The target is ribosomal protein L22e from Basidiomycota.

Target sequence: MVRSSPPTHVPLASPKITSSKTAPAHKFYVDASVPVNDSVFDLAAFEKFLHDRIKVDGKPGQLGDVVSVQKEGAKIVLTSSIPFSKRYLKYLTKKHLKKNSFENFLRVVATSKDTYSLKYFKVDQDEAEDEELA

Starting nanobody sequence: QVQLVESGGGLVQAGGSLRLSCAASGRTKRIFSIAWFRRAPGKEREFVAAIQFPNGKTYYTDSVKGRFTISRDHAKNTVSLQMNSLRPEDTAVYYCAAGMTPRLEDPSYDSWGQGTRVTVSA

Predicted complex (target, then binder):
């Protein structure tokens, strides 16, 4: 296959075939340990929300074998064999917080390249006051 | 900045009732809970009652359960403490406090009012 002349070998690459097995694996975390340990955040409900709302091929709730959402302690672990952005996970997490009336109390903070963490606001923190809402 | 103003304190006979109010102003959308604390002469400030805004849960110290009721008026941005069956040992300066987390310990509260005095005579 490689020997079929990468520089211009053409046509077999024309089909838009994306093998989920050859795509880079994506693994992301949402660390909800702070509000879960304070008994104010329902991780199981959040896990179910993600199962129901993540779209695959434009269809929500049909994750098949290509996206996995699991709990590990007080964290959500999301794996995907299809393109999946960390920012899409942030968007869904904020949507869940808003739906559950936590929008004003919990912020979604990128704590590493693969992890968002749920944290409370601080008194002197004017973190993009409406940035997350607008 | 959150500003808190208490009202409703005064002198009452044992067995009587008072209603304290805590009015919050400023950047109030981040308030997770409002609590009442009290400080009796010669004693440290102690937790009395709290209400958490997102879930509506209420908490009371044991000595006031069944006698005190904390409630929130969303429209007026106020929290009230209805104090019934008052006893001389309830005599204290009562403070309202606002916190940005679900935690109820004194150091977890970020904004405090100036206090309102409650005196319960025998």
């Amino acid at each position: 296959m490689v020997r079929s002349s990468p520089p211009t070998h053409v046509p077999l690459a024309s089909p838009k075939i994306t093998s989920s097995k050859t795509a880079p694996a994506h693994k992301f975390y949402v660390d909800a340990s702070v509000p879960v340990n304070d008994s104010v955040f329902d991780l199981a409900a959040f896990e179910k929300f993600l199962h129901d709302r993540i779209k695959v091929d434009g269809k929500p709730g049909q994750l098949g074998d290509v996206v996995s959402v699991q709990k590990e302690g007080a964290k959500i672990v999301l794996t995907s064999s299809i393109p999946f952005s960390k920012r899409y996970l942030k968007y869904l997490t904020k949507k869940h917080l808003k739906k559950n009336s936590f929008e004003n109390f919990l912020r979604v903070v990128a704590t590493s390249k693969d992890t968002y963490s749920l944290k409370y606001f601080k008194v002197d923190q004017d973190e993009a006051e409406d940035e997350e809402l607008a | 900045q959150v500003q808190l103003v208490e009202s409703g304190g005064g002198l009452v006979q044992a067995g009587g009732s008072l209603r304290l109010s805590c009015a919050a102003s400023g950047r109030t959308k981040r308030i997770f809970s409002i609590a009442w604390f009290r400080r009796a002469p010669g004693k440290e400030r102690e937790f009395v009652a709290a209400i958490q805004f997102p879930n509506g849960k209420t908490y009371y110290t044991d000595s006031v359960k069944g006698r005190f009721t904390i409630s929130r008026d969303h429209a007026k941005n106020t929290v009230s403490l209805q104090m019934n069956s008052l006893r001389p040992e309830d005599t204290a300066v009562y403070y309202c406090a606002a916190g940005m987390t679900p935690r109820l310990e004194d150091p977890s509260y970020d904004s405090w009012g100036q206090g309102t005095r409650v005196t319960v005579s025998a």

All structures and binding changes described here are computational predictions rather than measurements.

Against the target, the pair R30Y and F32I makes for a far worse predicted binder than the starting design. Both swaps sit in the binder's CDR1 loop. There, Arg30 hydrogen-bonds to the backbone of target Asn104 and rests against Phe121, while binder Phe32 covers target Val40, Phe102 and Phe105. The mutant gives up a long, charged hydrogen-bond donor at one position and a broad ring at the other. It cannot be placed reliably on the target, so the blame cannot be divided.

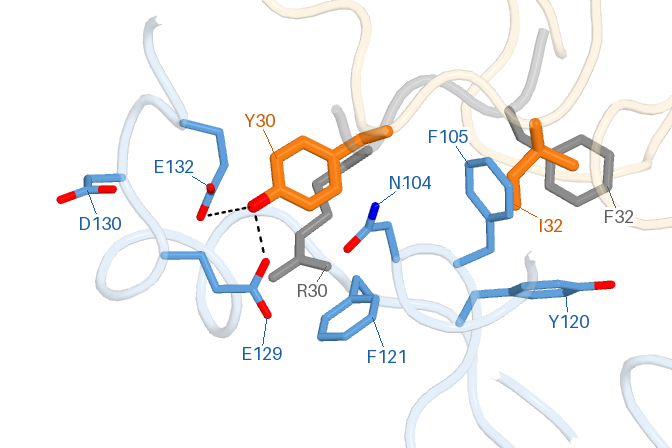
R30Y and F32I near target Asn104, Phe105 and Phe121, with old side chains in gray, new ones in orange and target residues in blue. Only one of the repeated predictions is pictured each time, with dashes for its possible hydrogen bonds; the description keeps to bonds found in a majority of the models.

With P54M, in CDR2, predicted binding suffers relative to the starting design, which remains the current lead. Binder Pro54 lies against target Phe102 and Phe105, whereas methionine keeps only Phe102. Proline's compact, rigid ring often fits well against aromatic faces, and a flexible chain probably matches this pair less closely.

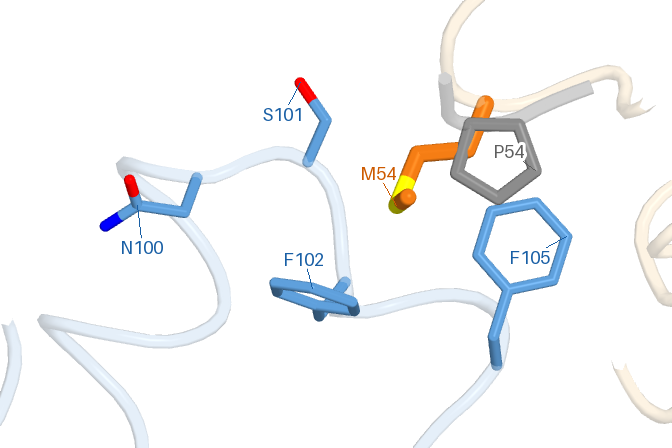
P54M beside target Phe102 and Phe105.

Once P54M is made together with R103Q, in CDR3, the modelled interaction is severely undermined. In the current lead, Arg103 forms a salt bridge with target Asp38, which neutral glutamine cannot reproduce. No dependable pose emerges, but the drop is larger than for P54M alone, suggesting that the charge pair matters.

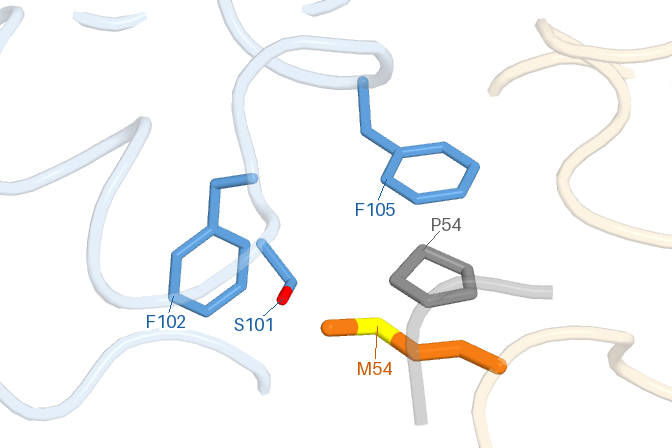
P54M in the double mutant, with target Ser101, Phe102 and Phe105.

What F32L and D110T do is sharply reduce predicted binding. Leucine keeps binder position 32 hydrophobic but removes the ring that meets target Val40, Phe102 and Phe105. In CDR3, threonine replaces an aspartate that leans on target Val123. The mutant's placement is uncertain, and either swap could contribute.

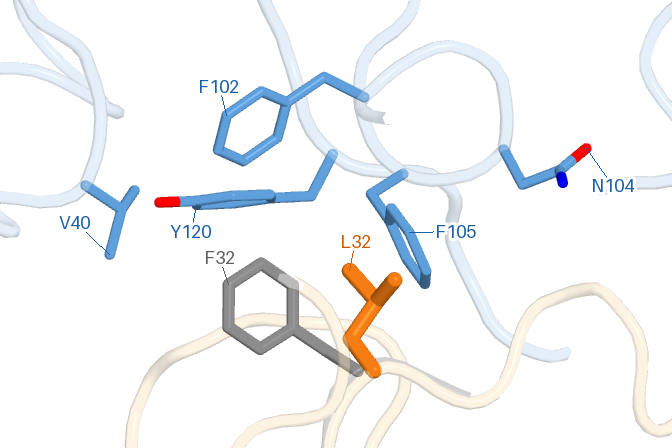
F32L laid onto the earlier design's pose, among target Val40, Phe102, Phe105 and Tyr120.

Setting I31H with P102K against the current lead, the predicted advantage goes to the lead by a wide margin. Binder Ile31, in CDR1, only grazes target Phe105, but Pro102, in CDR3, nestles against target Asp38, Val40 and Tyr120. A lysine near an aspartate may look attractive, yet it sacrifices proline's shape and its restraint on the loop. That is a plausible cause, though without a trustworthy pose or a single swap it stays an inference.

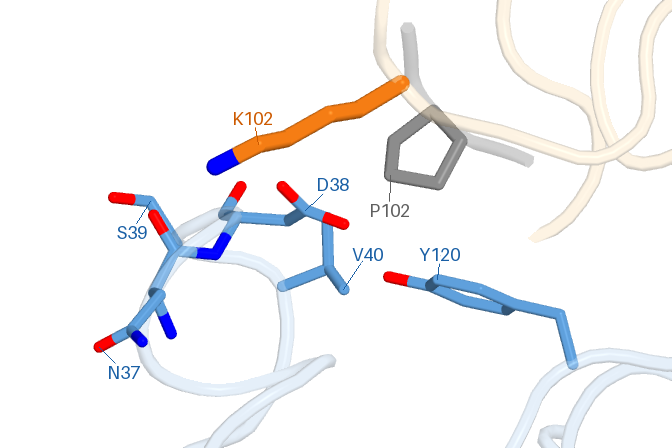
P102K laid onto the earlier design's pose, near target Asp38, Val40 and Tyr120.

Q52L together with D110Y makes for a better predicted binder, and this mutant becomes the current lead. In CDR2, Gln52 has no lasting contact with the target, while leucine just reaches target Val40. In CDR3, Tyr110 lies against target Val123 as the aspartate does, and binder Phe32 gains contact with target Tyr120. Both swaps put more nonpolar surface beside a valine, which likely suits it better than an amide or a charge. Neither can take the credit alone.

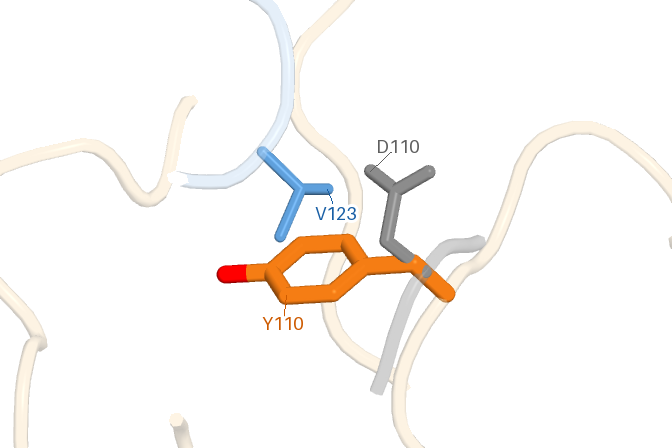
D110Y next to target Val123.

In the case of T101M and P102K, predicted binding suffers badly. These CDR3 neighbors, Thr101 and Pro102, both touch target Tyr120 in the current lead, and the proline also meets Asp38 and Val40. Long, flexible side chains may fit poorly where compact ones sit, although the mutant has no reliable pose to confirm it. P102K features in a heavy loss again, but again with a partner.

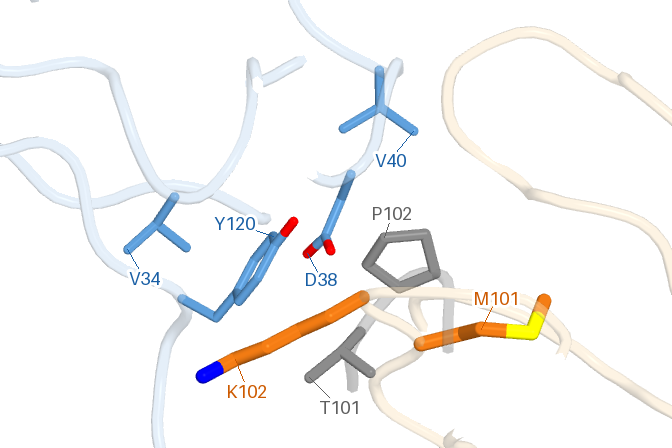
T101M and P102K laid onto the earlier design's pose, with target Val34, Asp38, Val40 and Tyr120.

Once F32L is made on its own, the modelled interaction is weakened. The lead's Phe32 spans target Val40, Phe105 and Tyr120, and leucine holds on to Phe105 alone. The effect also spreads along CDR1: binder Arg30 picks up a salt bridge with target Asp126 but loses its hydrogen bond to the Asn104 backbone and its contact with Phe121. Hydrophobicity is apparently not enough here. The ring seems to supply the reach to cover the patch, and may help position the loop.

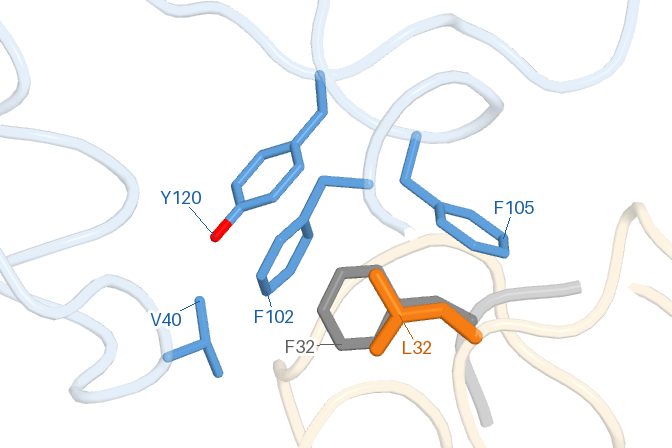
F32L among target Val40, Phe102, Phe105 and Tyr120.

The effect of L52D with M100Y is to cut predicted binding steeply. Aspartate puts a charge where binder Leu52 brushes the nonpolar target Val40. In CDR3, Met100 lies along target Phe121, Lys122 and Val123, and a stiff tyrosine ring may follow that stretch less easily than a pliable methionine. Both explanations are tentative, since the swaps come together and the binding geometry is unresolved.

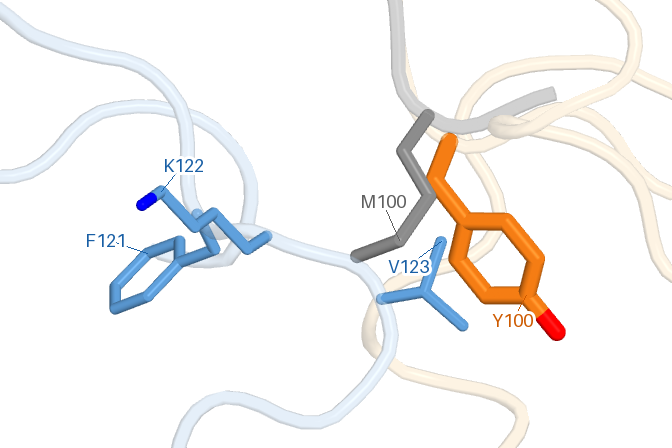
M100Y beside target Phe121, Lys122 and Val123.

Between the mutant carrying K29Y and L52I and the current lead, the prediction strongly favors the lead. Locally, little changes: Tyr29 in CDR1 rests on target Asn104 as lysine does, and Ile52 skims target Val40 as leucine does. The losses appear elsewhere. Binder Arg30 lets go of the target's Asn104 backbone and Phe121, and binder Phe32 leaves target Tyr120. A swap can keep its own contacts while others slip, perhaps here because CDR1 shifts, though which swap is responsible is unclear.

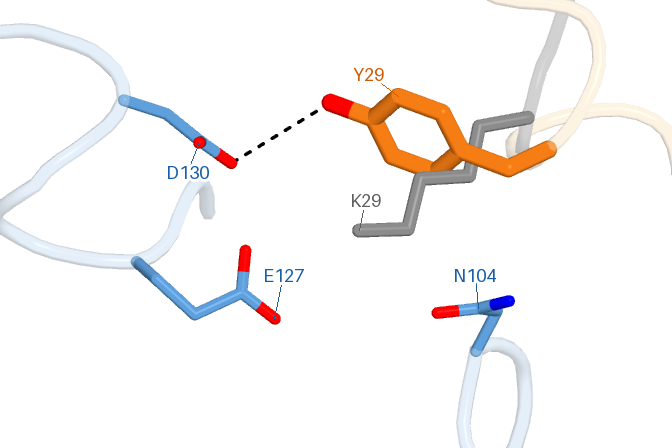
K29Y with target Asn104, Glu127 and Asp130.

I31V combined with P107A makes for a better predicted binder, and both swaps carry forward into the current lead. Val31 touches target Phe105 as lightly as isoleucine does, and binder position 107, in CDR3, has no persistent target contact as either proline or alanine. The contacts do not explain the gain. An effect on loop shape is possible.

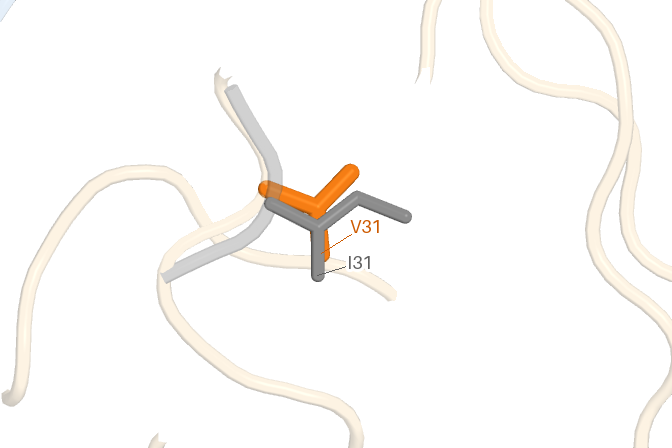
I31V, with no target residue close enough to be drawn.

With F32V and T101F, predicted binding suffers greatly. Valine is even shorter than leucine, so it is unlikely to cover target Val40, Phe105 and Tyr120 as binder Phe32 does. Meanwhile, a bulky ring replaces the small binder Thr101 beside that same tyrosine. The mutant finds no convincing pose, and adding a ring in CDR3 evidently does not make up for removing one from CDR1.

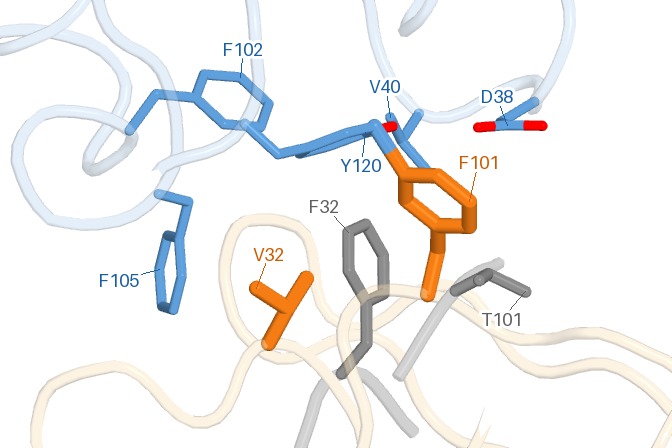
F32V and T101F near target Val40, Phe105 and Tyr120.

Once R30I and R103N are made, the modelled interaction is deeply undermined. In the lead, Arg30 bonds to the backbone of target Asn104, lies on Phe121 and pairs with Glu127, whereas isoleucine merely grazes target Phe105. Binder Arg103 both touches target Asp38 and forms a salt bridge with it, while asparagine makes no stable contact. Elsewhere, binder Lys29 loses target Asn104, binder Met100 loses target Phe121, and binder Phe32 trades target Tyr120 for Phe102. The arginines probably help hold the loops in place through their length and charge, though their shares cannot be separated.

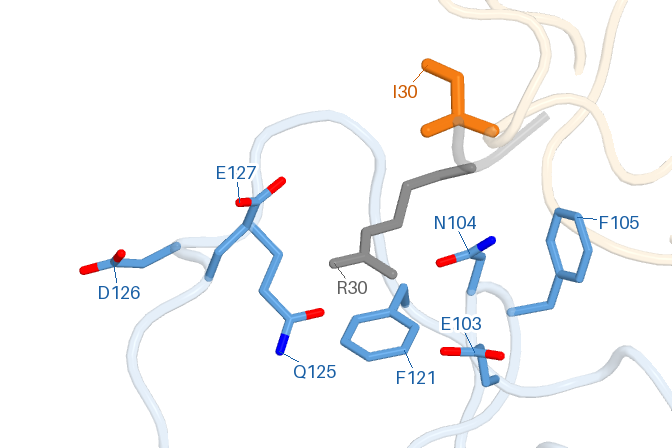
R30I with target Asn104, Phe105, Phe121 and Glu127.

What F53A does is boost predicted binding, making this mutant the current lead. Despite its size, Phe53 in the binder's CDR2 makes only glancing contact with target Phe105, whereas alanine sits snugly against that ring. The likely reading is that removing bulk lets the loop settle closer. Compare binder position 32, where the phenylalanine is well engaged and shrinking it is costly.

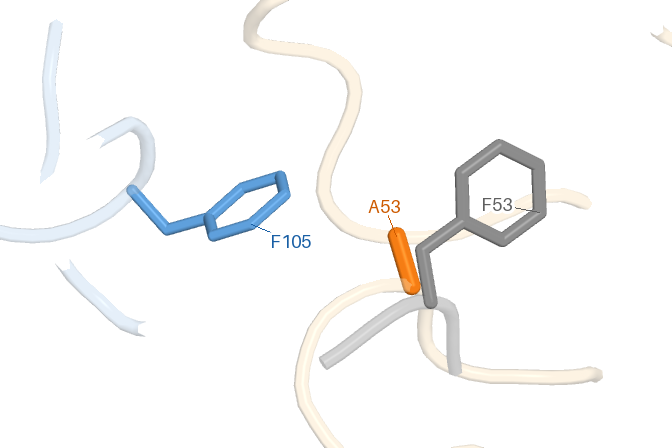
F53A beside target Phe105.

Weighing V31M with T101V against the current lead, the predicted advantage stays with the lead. Binder Met31 still only brushes target Phe105, and Val101 keeps the contact with target Tyr120, so the contacts offer no explanation. Valine is close to threonine in shape but lacks its hydroxyl, which might support CDR3. The longer side chain at position 31 could equally be at fault.

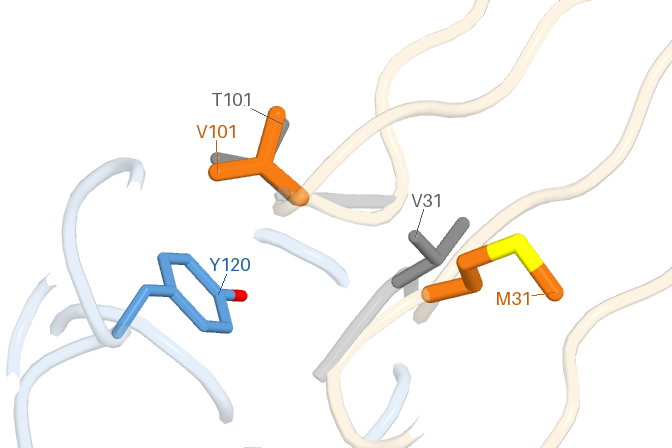
T101V and V31M, with target Tyr120.

The best design overall carries I31V, Q52L, F53A, P107A and D110Y. It is predicted to bind far better than the start, and its interface is modelled with confidence.

Final sequence: QVQLVESGGGLVQAGGSLRLSCAASGRTKRVFSIAWFRRAPGKEREFVAAILAPNGKTYYTDSVKGRFTISRDHAKNTVSLQMNSLRPEDTAVYYCAAGMTPRLEDASYYSWGQGTRVTVSA

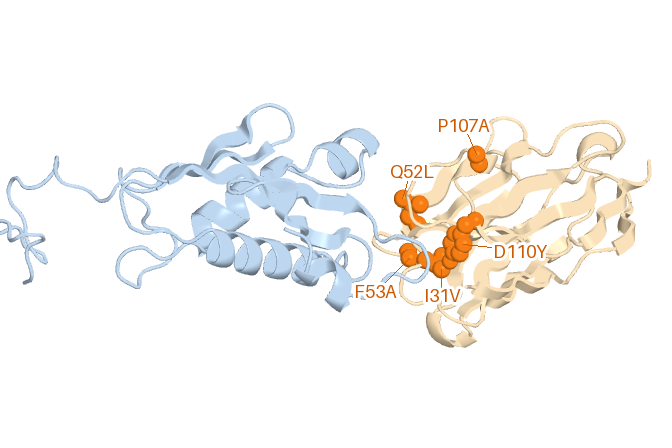
The whole final complex, with the target in pale blue, the binder in pale orange and the side chains that differ from the start as orange spheres.

The predictions favor a binder that closely covers the target's hydrophobic patch of Val40, Phe102, Phe105 and Tyr120. On the binder, that means a phenylalanine ring at 32, a small alanine at 53 and a compact proline at 54, with Thr101 and Pro102 against target Tyr120. Along target Phe121 and Val123, the preferred design uses a flexible Met100, joined by Tyr110 at the valine. Leu52 with Tyr110, and Val31 with Ala107, are supported only as pairs.

Around this nonpolar center, the predictions favor long, positive side chains. In the final model, binder Arg103 pairs with target Asp38, binder Arg30 hydrogen-bonds to the backbone of target Asn104 and Gln125, and binder Lys29 rests on Asn104. Binder Arg27 also pairs with target Asp124, although no swap tests it. The clearest things to avoid are trading the ring at 32 for a smaller aliphatic chain and replacing Pro54 with methionine. Combined swaps also argue against removing the arginines at 30 and 103, placing a charge at 52, or adding bulk at 29 or at 100 to 102.